# Side-chain swaps in an antibody Fv against a DUF6504 protein

An arginine flanked by glycine and histidine stood out in one loop of the target, a DUF6504 domain-containing protein from Micrococcales. Both chains of the starting antibody Fv met this residue, at a site where several arginines lay among nonpolar strand residues.

Target sequence, possibly one domain of the protein: MRRCAEAVEVRTVQEIGAERPDAFVWRGRLYVVCEVVDRWFRRHPWWRHVTEDDGLAWETGADETVWRVEARAGRHQPMGVFDLVAPPAGVAAGWQLDRVLD

Starting design: VH: QVQLQQSGPRLVRPSQTLSLTCAISGDSITRASVDWSWIRQSPSRGLEWLGRTYYNSQWYNDYAVSVKSRITVNPDTSRNQFTLQLNSVTPEDTALYYCARENVIVKGPTKVIDYWGQGTLVTVSS VL: QSALTQPASVSGSPGQSITISCTGTSSNVGGYGGISWYQQHPDKAPKVLLYEYSKRASGVSSRFSGSKSGNTASLTISGLQAEDQADYHCSSFGRKLTWVFGGGTKLTVL

Predicted structure:
């Protein structure tokens, strides 16, 4: 297991009421999502914005969606497991690759 | 700009190995965002993707199911080129062979085949 | 027997618009990666025209446009010119990480 915290460009597909990852670019390589293994929510660390200049520490509740996916960059490259983190709704931010398992 | 220059024999006997080389200029064979592939074209099957080689921390190959038992695609980093070997050829392997670059389009994201070699007509005949 | 079906031939007169279809399934035309289009003049290598259904490659004339409806992608050439006479191939890249090509369409400019 490796922690990454890298920005990634993610392609999503729309399902009714949901937007799931379908592909992403990591370190120049296109990874195609083969399976969504799990999905959960976690609290976004909004408190980091407070220390800059204005005391807005109390904002709560914007959740990130973590998508655990199986993906690969080539047909014979080993399948990897990746935790992709979508920003909370309405937040002007990109997706992050949080963990690489395997 | 990026150019792919092919070379190799145009006549191969049945049961022998077809071998072609693609030399790359204007790009590096180890560039992470690209794959290096072979595609062939025949009147009966049209364009047919055969396989690729690519670098992602190590070298990998992907091959089309139809040829996977007979095909090898090898990089040569010192010469910035890659080769096709197709074993045990039959007259059905007679085709126009192209090398090509598969490139990642980050916005999307997706892939595209953006550069092609000039083509080599290989005839498999006694 | 391609998974992507194109008409074998189409024709048009100079100045007309023509459309070439590429029909498949939700897993190739409607799915990941979309459809790319390639132009191939006689005795020349294919050259990419469009990707992701409608996005033009660098240097490609705006006379070439693309669209998708359901499981059919379309290439439209407006203001048809003699140099447009060529073979046109559609292609998809899918979750199997392989390329599939249509059978190709010969365009004749009358």

All structures and binding effects described here were inferred by computation, not observed in experiments. Binder residues carry VH or VL, and residues without a prefix belong to the target. Numbering runs sequentially along each chain rather than following an antibody scheme.

## Trial 1: VL Y32→F

In CDR-L1 of the starting design, VL Y32 rested against R11, A23 and V32. Swapping it for phenylalanine was predicted to strengthen binding, and the variant became the running best.

The phenylalanine kept those neighbors, added D22 and hydrogen-bonded to R11 through its backbone, while VL E52 gained a salt bridge with R11. A side chain without a polar hydroxyl may have better suited the surface around A23 and V32.

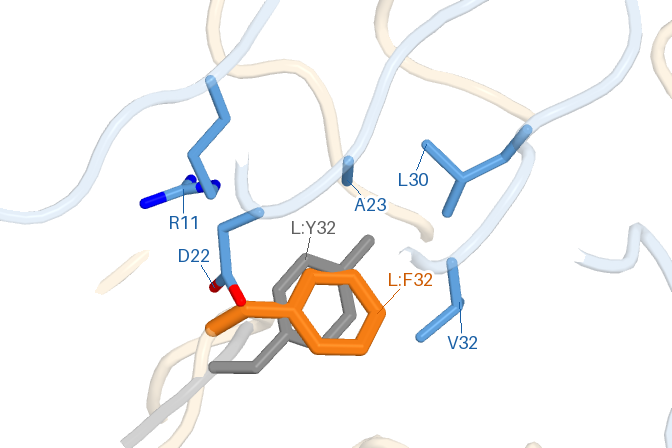
VL Y32→F, with the old side chain gray, the new one orange, and target residues R11, D22, A23, L30 and V32 blue. These views use one predicted model apiece and draw its polar contacts as dashes; some don't hold up in repeat predictions, and the text doesn't count them.

## Trial 2: VH D35→L

Leucine replaced VH D35, a CDR-H1 aspartate that formed a salt bridge with R29. Predicted binding was sharply reduced, and the aspartate stayed.

The variant could not be placed reliably on the target, so its contacts were unknown. Leucine resembles aspartate in size but carries no charge, and it probably left R29 without an important partner.

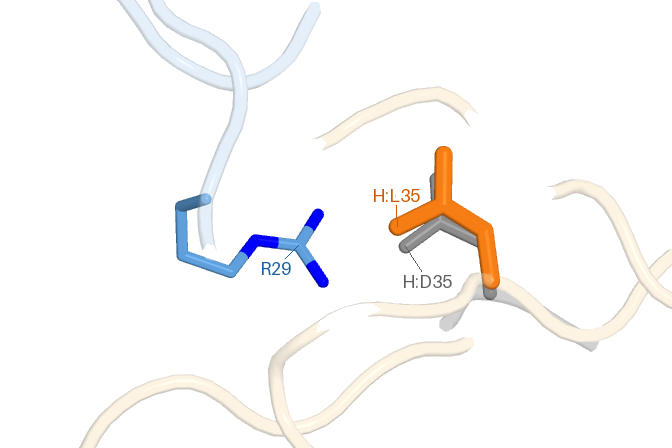
VH D35→L beside R29, with the variant laid onto the earlier design's pose.

## Trial 3: VH Y55→F

This swap removed the hydroxyl from VH Y55 in CDR-H2, which only grazed R29. It was predicted to be tolerated, with no clear gain, and was not kept. Phenylalanine was just as peripheral, suggesting that the hydroxyl had little to do at the interface.

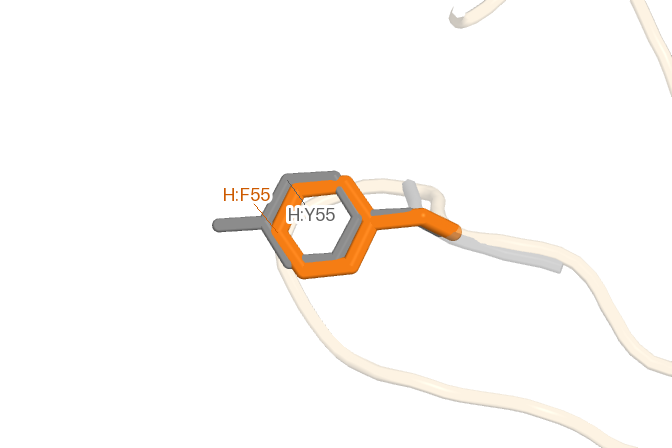
VH Y55→F, with no target residue near enough to draw.

## Trial 4: VL L97→F

VL L97 in CDR-L3 lay against V32, R72, G74 and R75 before it was changed to phenylalanine. The predicted effect was positive, making this the running best.

The ring held the same contacts and also reached A73, although VL T98 eased away from R75. A broader nonpolar side chain probably covered the surface between V32 and the R72–R75 loop more fully.

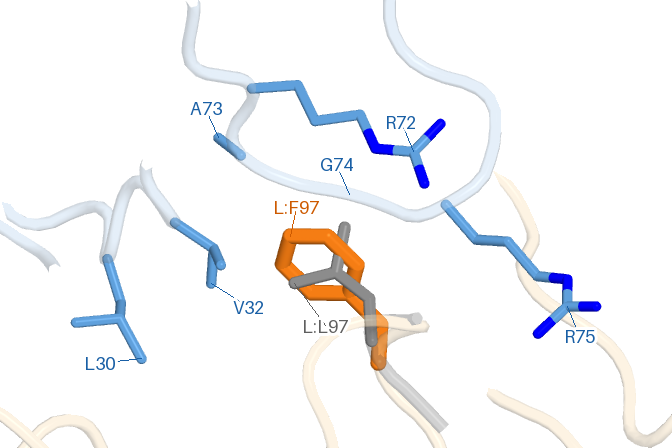
VL L97→F among L30, V32 and R72 through R75.

## Trial 5: VH P109→E

Glutamate replaced VH P109, a CDR-H3 residue nestled among E9, V10, R11, F24, V25 and L30, with a hydrogen bond from its backbone to R11. The swap was predicted to weaken binding and was set aside.

Glutamate retained most of these contacts, trading L30 for A23, but brought its negative charge close to E9. Elsewhere, VL F32 gained contact with D22 and VL E52 lost its salt bridge to R11. Charge repulsion and poorer nonpolar contact may have been costly in this particular background.

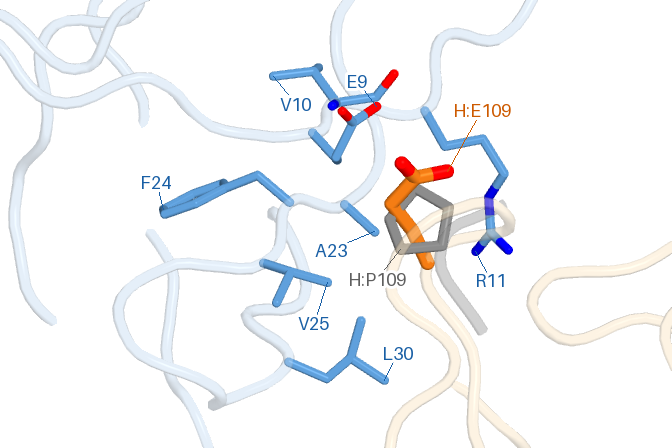
VH P109→E with E9 through R11, A23 through V25, and L30.

## Trial 6: VH Y55→F

The swap at VH Y55, still at the fringe of R29, was repeated with VL F97 now present. Predicted binding was unchanged, and so was the running best. The phenylalanine again scarcely reached R29, consistent with a minor role for this position.

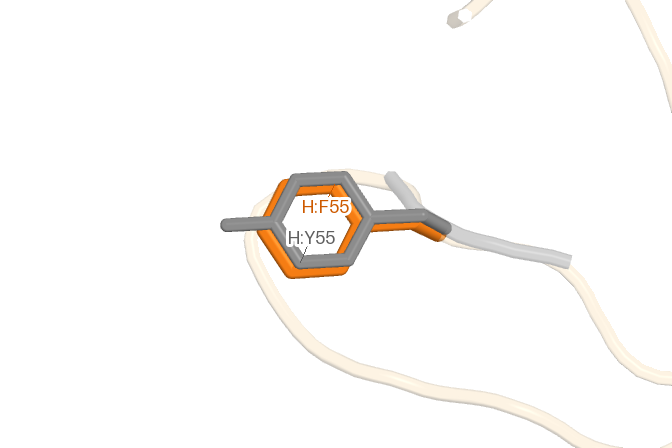
VH Y55→F, shown without target residues because none lay close enough.

## Trial 7: VL K96→D

VL K96 in CDR-L3 engaged R75 only through a hydrogen bond from its own backbone. Reversing its charge with aspartate was predicted to boost binding, and the swap joined the running best.

Aspartate preserved that bond and added a salt bridge with R75. VL F32 also picked up D22, while the backbone of VH V34 lost its hydrogen bond to R29. The likeliest source of the gain was an acid taking the place of a positive charge beside the arginine.

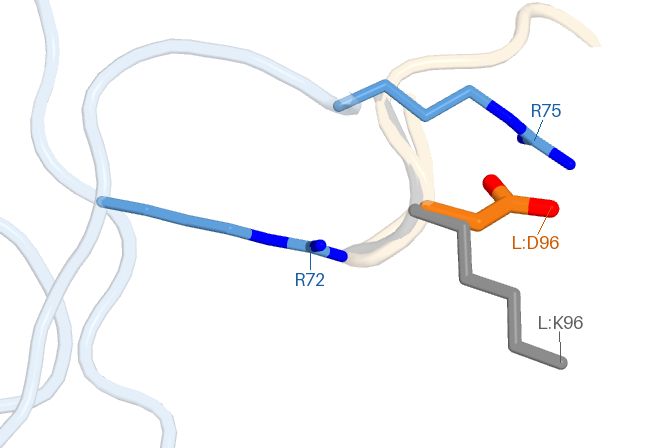
VL K96→D next to R72 and R75.

## Trial 8: VL T98→S

Serine replaced VL T98, a CDR-L3 threonine in marginal contact with R75. The predicted effect was neutral, so threonine remained. Serine formed a hydrogen bond to R75, but such a bond may yield little when it merely replaces bonds to water.

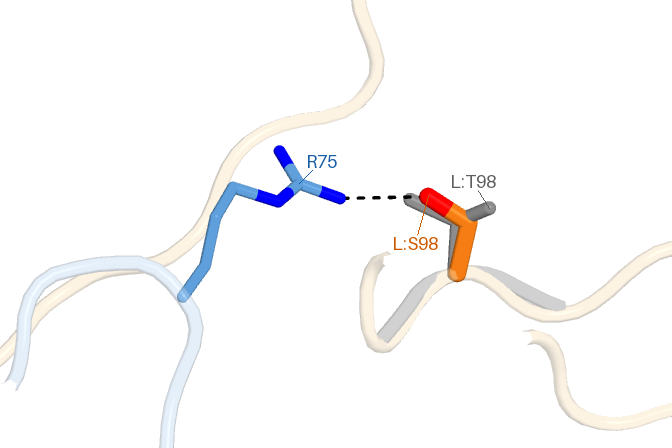
VL T98→S beside R75.

## Trial 9: VL T98→Y

The same threonine, hardly touching R75, was next exchanged for the much larger tyrosine. Predicted binding stayed about level, and the running best stood.

Tyrosine lay against R75 and hydrogen-bonded to it, and VL F32 gained contact with R11. However, VH D62 no longer rested on R75, so the gains and the loss may have offset each other.

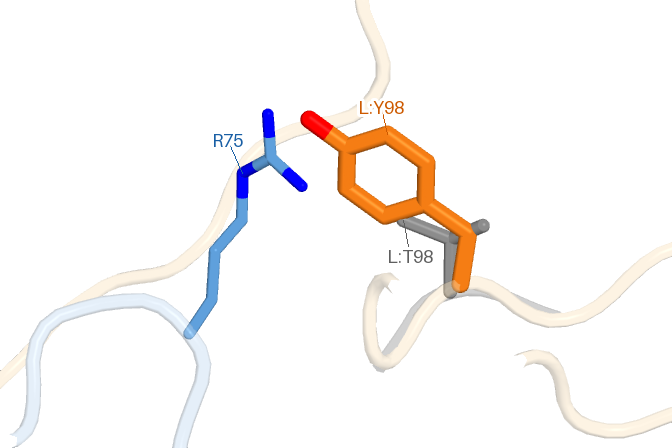
VL T98→Y beside R75.

## Trial 10: VL F97→T

VL F97, which spanned V32 and the stretch from R72 to R75, was shortened to threonine. This was predicted to be damaging, and phenylalanine was retained.

Threonine touched G74 and hydrogen-bonded to the R75 backbone, but gave up V32, R72 and A73. New contacts appeared elsewhere, from VH V34 to R29, VH N56 to Y31 and VH D62 to G74. They apparently could not make up for the lost nonpolar coverage.

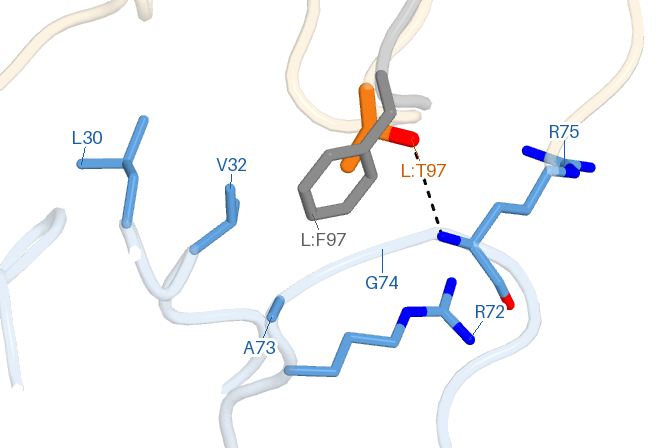
VL F97→T among L30, V32 and R72 through R75.

## Trial 11: VL W99→F

VL W99 in CDR-L3 had no lasting contact with the target. A swap to phenylalanine left predicted binding essentially unchanged and was not carried forward.

The smaller ring found no stable partner either. Elsewhere, VH P109 traded E9 and V10 for A23, VH D62 bonded to the H76 backbone, VH K111 approached the like-charged R29, and the VL E52 salt bridge disappeared. These shifts seemed either minor or mutually cancelling.

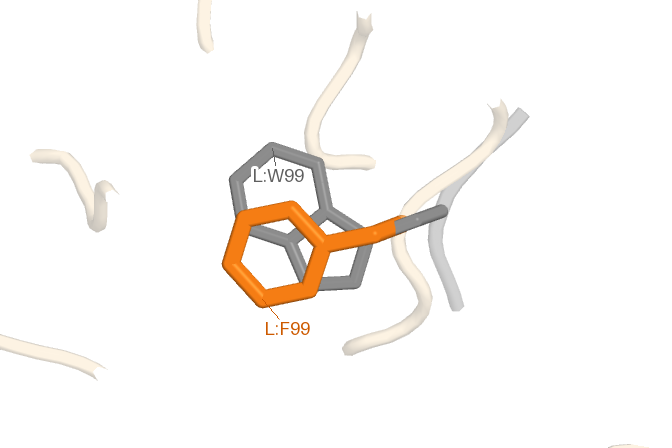
VL W99→F, with no target residue within drawing range.

## Trial 12: VL D96→Y

Tyrosine took the place of VL D96, which held R75 by a salt bridge and a backbone hydrogen bond. The swap was predicted to diminish binding, so the running best kept its aspartate.

Only the backbone bond survived. With both lysine and tyrosine ranking below aspartate, the negative charge itself appeared to matter, beyond simply removing a positive one.

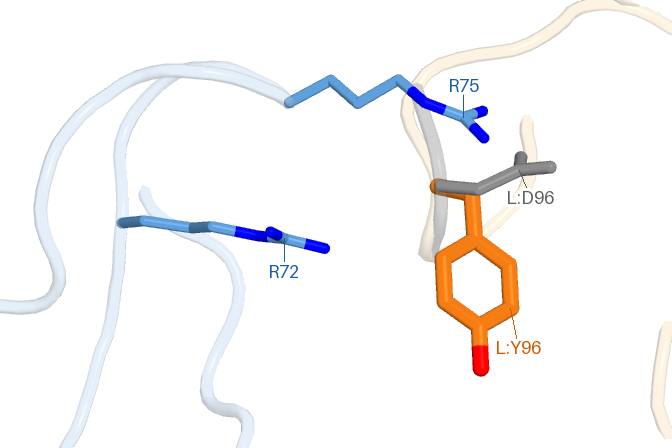
VL D96→Y next to R72 and R75.

## Trial 13: VH A32→S

VH A32 in CDR-H1, whose backbone hydrogen-bonded to R29, was changed to serine. The predicted effect was negligible, and alanine stayed. The bond persisted, as suited a contact that needed no particular side chain, and VH K111 moved near R29 without evident cost.

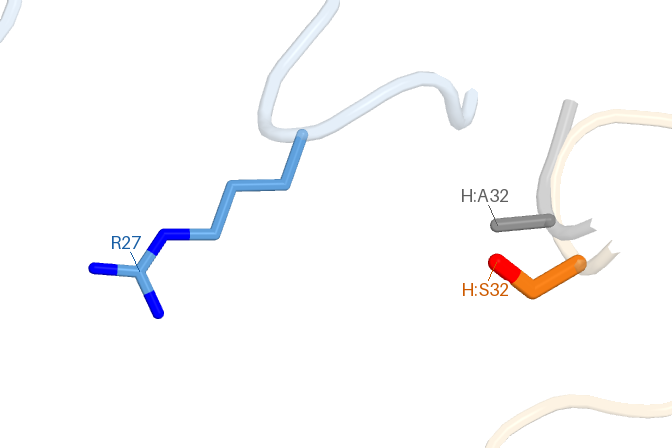
VH A32→S near R27.

## Trial 14: VL F32→V

Valine replaced VL F32, which by now sat against D22, A23 and V32. The swap was predicted to be tolerated but offered no advantage, and it was not adopted.

Valine touched only V32. Since it matched phenylalanine, which had earlier outperformed tyrosine, nonpolar character may have counted for more here than an aromatic ring.

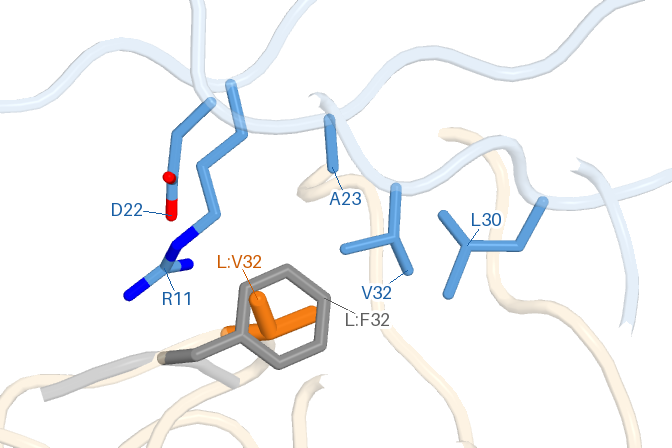
VL F32→V with R11, D22, A23, L30 and V32.

## Trial 15: VH P109→E

Glutamate was tried again at VH P109, now in a design carrying VL D96, where the proline contacted E9, V10, R11, F24, V25 and L30. Predicted binding was about the same as for the running best, which kept proline.

Glutamate again sat near E9 and exchanged L30 for A23, and VL E52 again lost its salt bridge. This time it added hydrogen bonds to the V10 backbone and from its own backbone to R11. VH V34, VH D62 and VH Y63 also gained contacts with R29, G74 and H76, respectively. These additions may have balanced the penalty seen in trial 5.

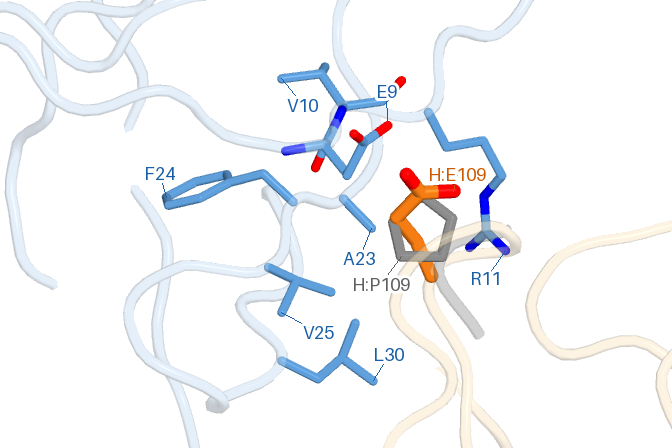
VH P109→E amid E9 through R11, A23 through V25, and L30.

## Trial 16: VL F97→Y

This swap added a hydroxyl to VL F97, the ring covering V32 and R72 through R75. The predicted effect was negative, and the variant was dropped.

Tyrosine hydrogen-bonded to the backbones of L30, V32, R72 and G74 and kept most of the ring's contacts, though it no longer lay against R72. Stripping water from the hydroxyl and fitting it into this space may have cost more than those bonds returned.

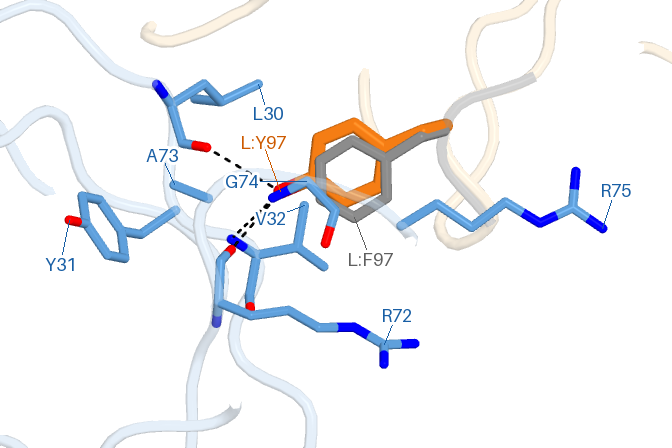
VL F97→Y among L30 through V32 and R72 through R75.

## Trial 17: VL F93→M

VL F93 in CDR-L3, which merely brushed L30, was replaced by methionine. Predicted binding hardly moved, and the running best was left alone. Methionine was equally marginal to L30, suggesting little direct role for this position, and a new hydrogen bond from VL T98 to R75 brought no apparent benefit.

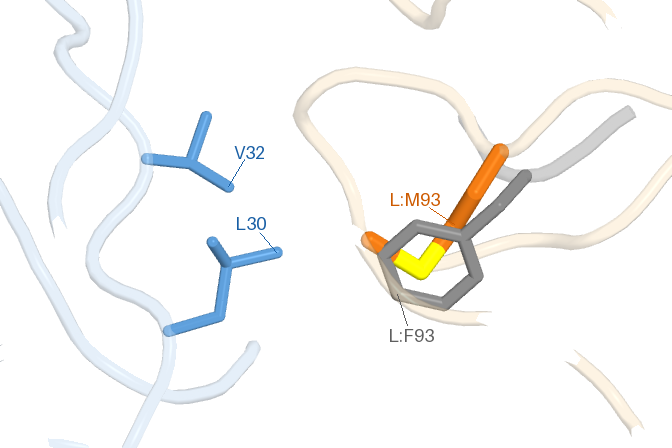
VL F93→M near L30 and V32.

## Trial 18: VL E52→I

Isoleucine replaced VL E52, a CDR-L2 glutamate that leaned on R11 and formed a salt bridge with it. The predicted effect was neutral, and glutamate was kept.

Isoleucine made only glancing contact with R11, while VH P109 traded V10 for A23 and VH K111 drew near R29. The salt bridge thus seemed dispensable, although the contacts did not explain why.

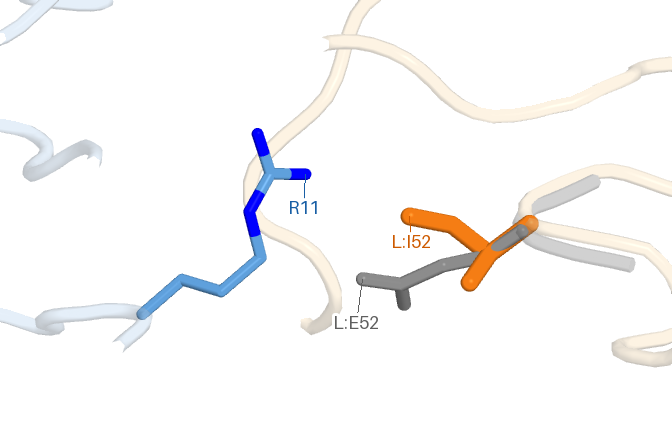
VL E52→I beside R11.

## The design carrying VL Y32→F/K96→D/L97→F

The best design overall emerged from trial 7 and combined the swaps of trials 1, 4 and 7. Its predicted binding was greatly improved over the start, with moderate confidence in the modelled interface.

Final design: VH: QVQLQQSGPRLVRPSQTLSLTCAISGDSITRASVDWSWIRQSPSRGLEWLGRTYYNSQWYNDYAVSVKSRITVNPDTSRNQFTLQLNSVTPEDTALYYCARENVIVKGPTKVIDYWGQGTLVTVSS VL: QSALTQPASVSGSPGQSITISCTGTSSNVGGFGGISWYQQHPDKAPKVLLYEYSKRASGVSSRFSGSKSGNTASLTISGLQAEDQADYHCSSFGRDFTWVFGGGTKLTVL

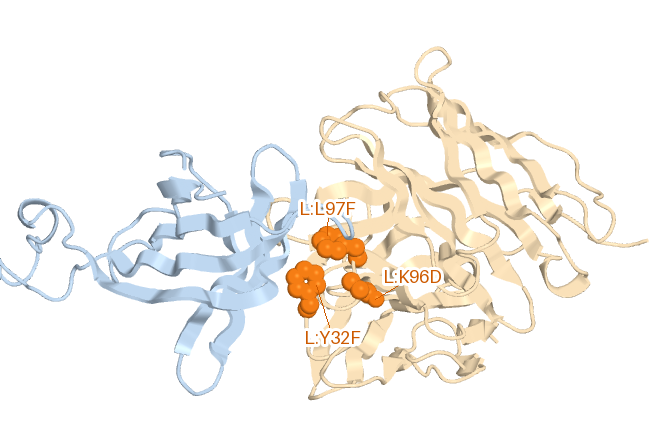
The whole final complex, with the target pale blue, the binder pale orange, and the side chains of VL Y32→F/K96→D/L97→F as orange spheres.

## What this target wants from a binder

The predictions favored acids opposite two target arginines: VH D35 at R29 and VL D96 at R75. Replacing VH D35 with leucine caused the largest predicted loss. Not every charge pair mattered equally, since the one between VL E52 and R11 could be removed without clear cost.

Between V32 and the R72–R75 loop, the predictions favored a large, wholly nonpolar ring at VL 97. Phenylalanine ranked above leucine, threonine and tyrosine, even though the last two added hydrogen bonds. VL 32 also appeared to prefer a nonpolar side chain, with valine serving about as well as phenylalanine. VH P109 covered a broad strand surface and remained the safer choice, because glutamate was predicted to be damaging in one background and only tolerated in another.

The swaps tried at VH 32, VH 55, VL 93, VL 98 and VL 99 made little predicted difference. The changes to avoid, on these predictions, were removing the acid at VH 35 or VL 96, shrinking VL F97, and adding a hydroxyl to the ring at VL 32 or VL 97.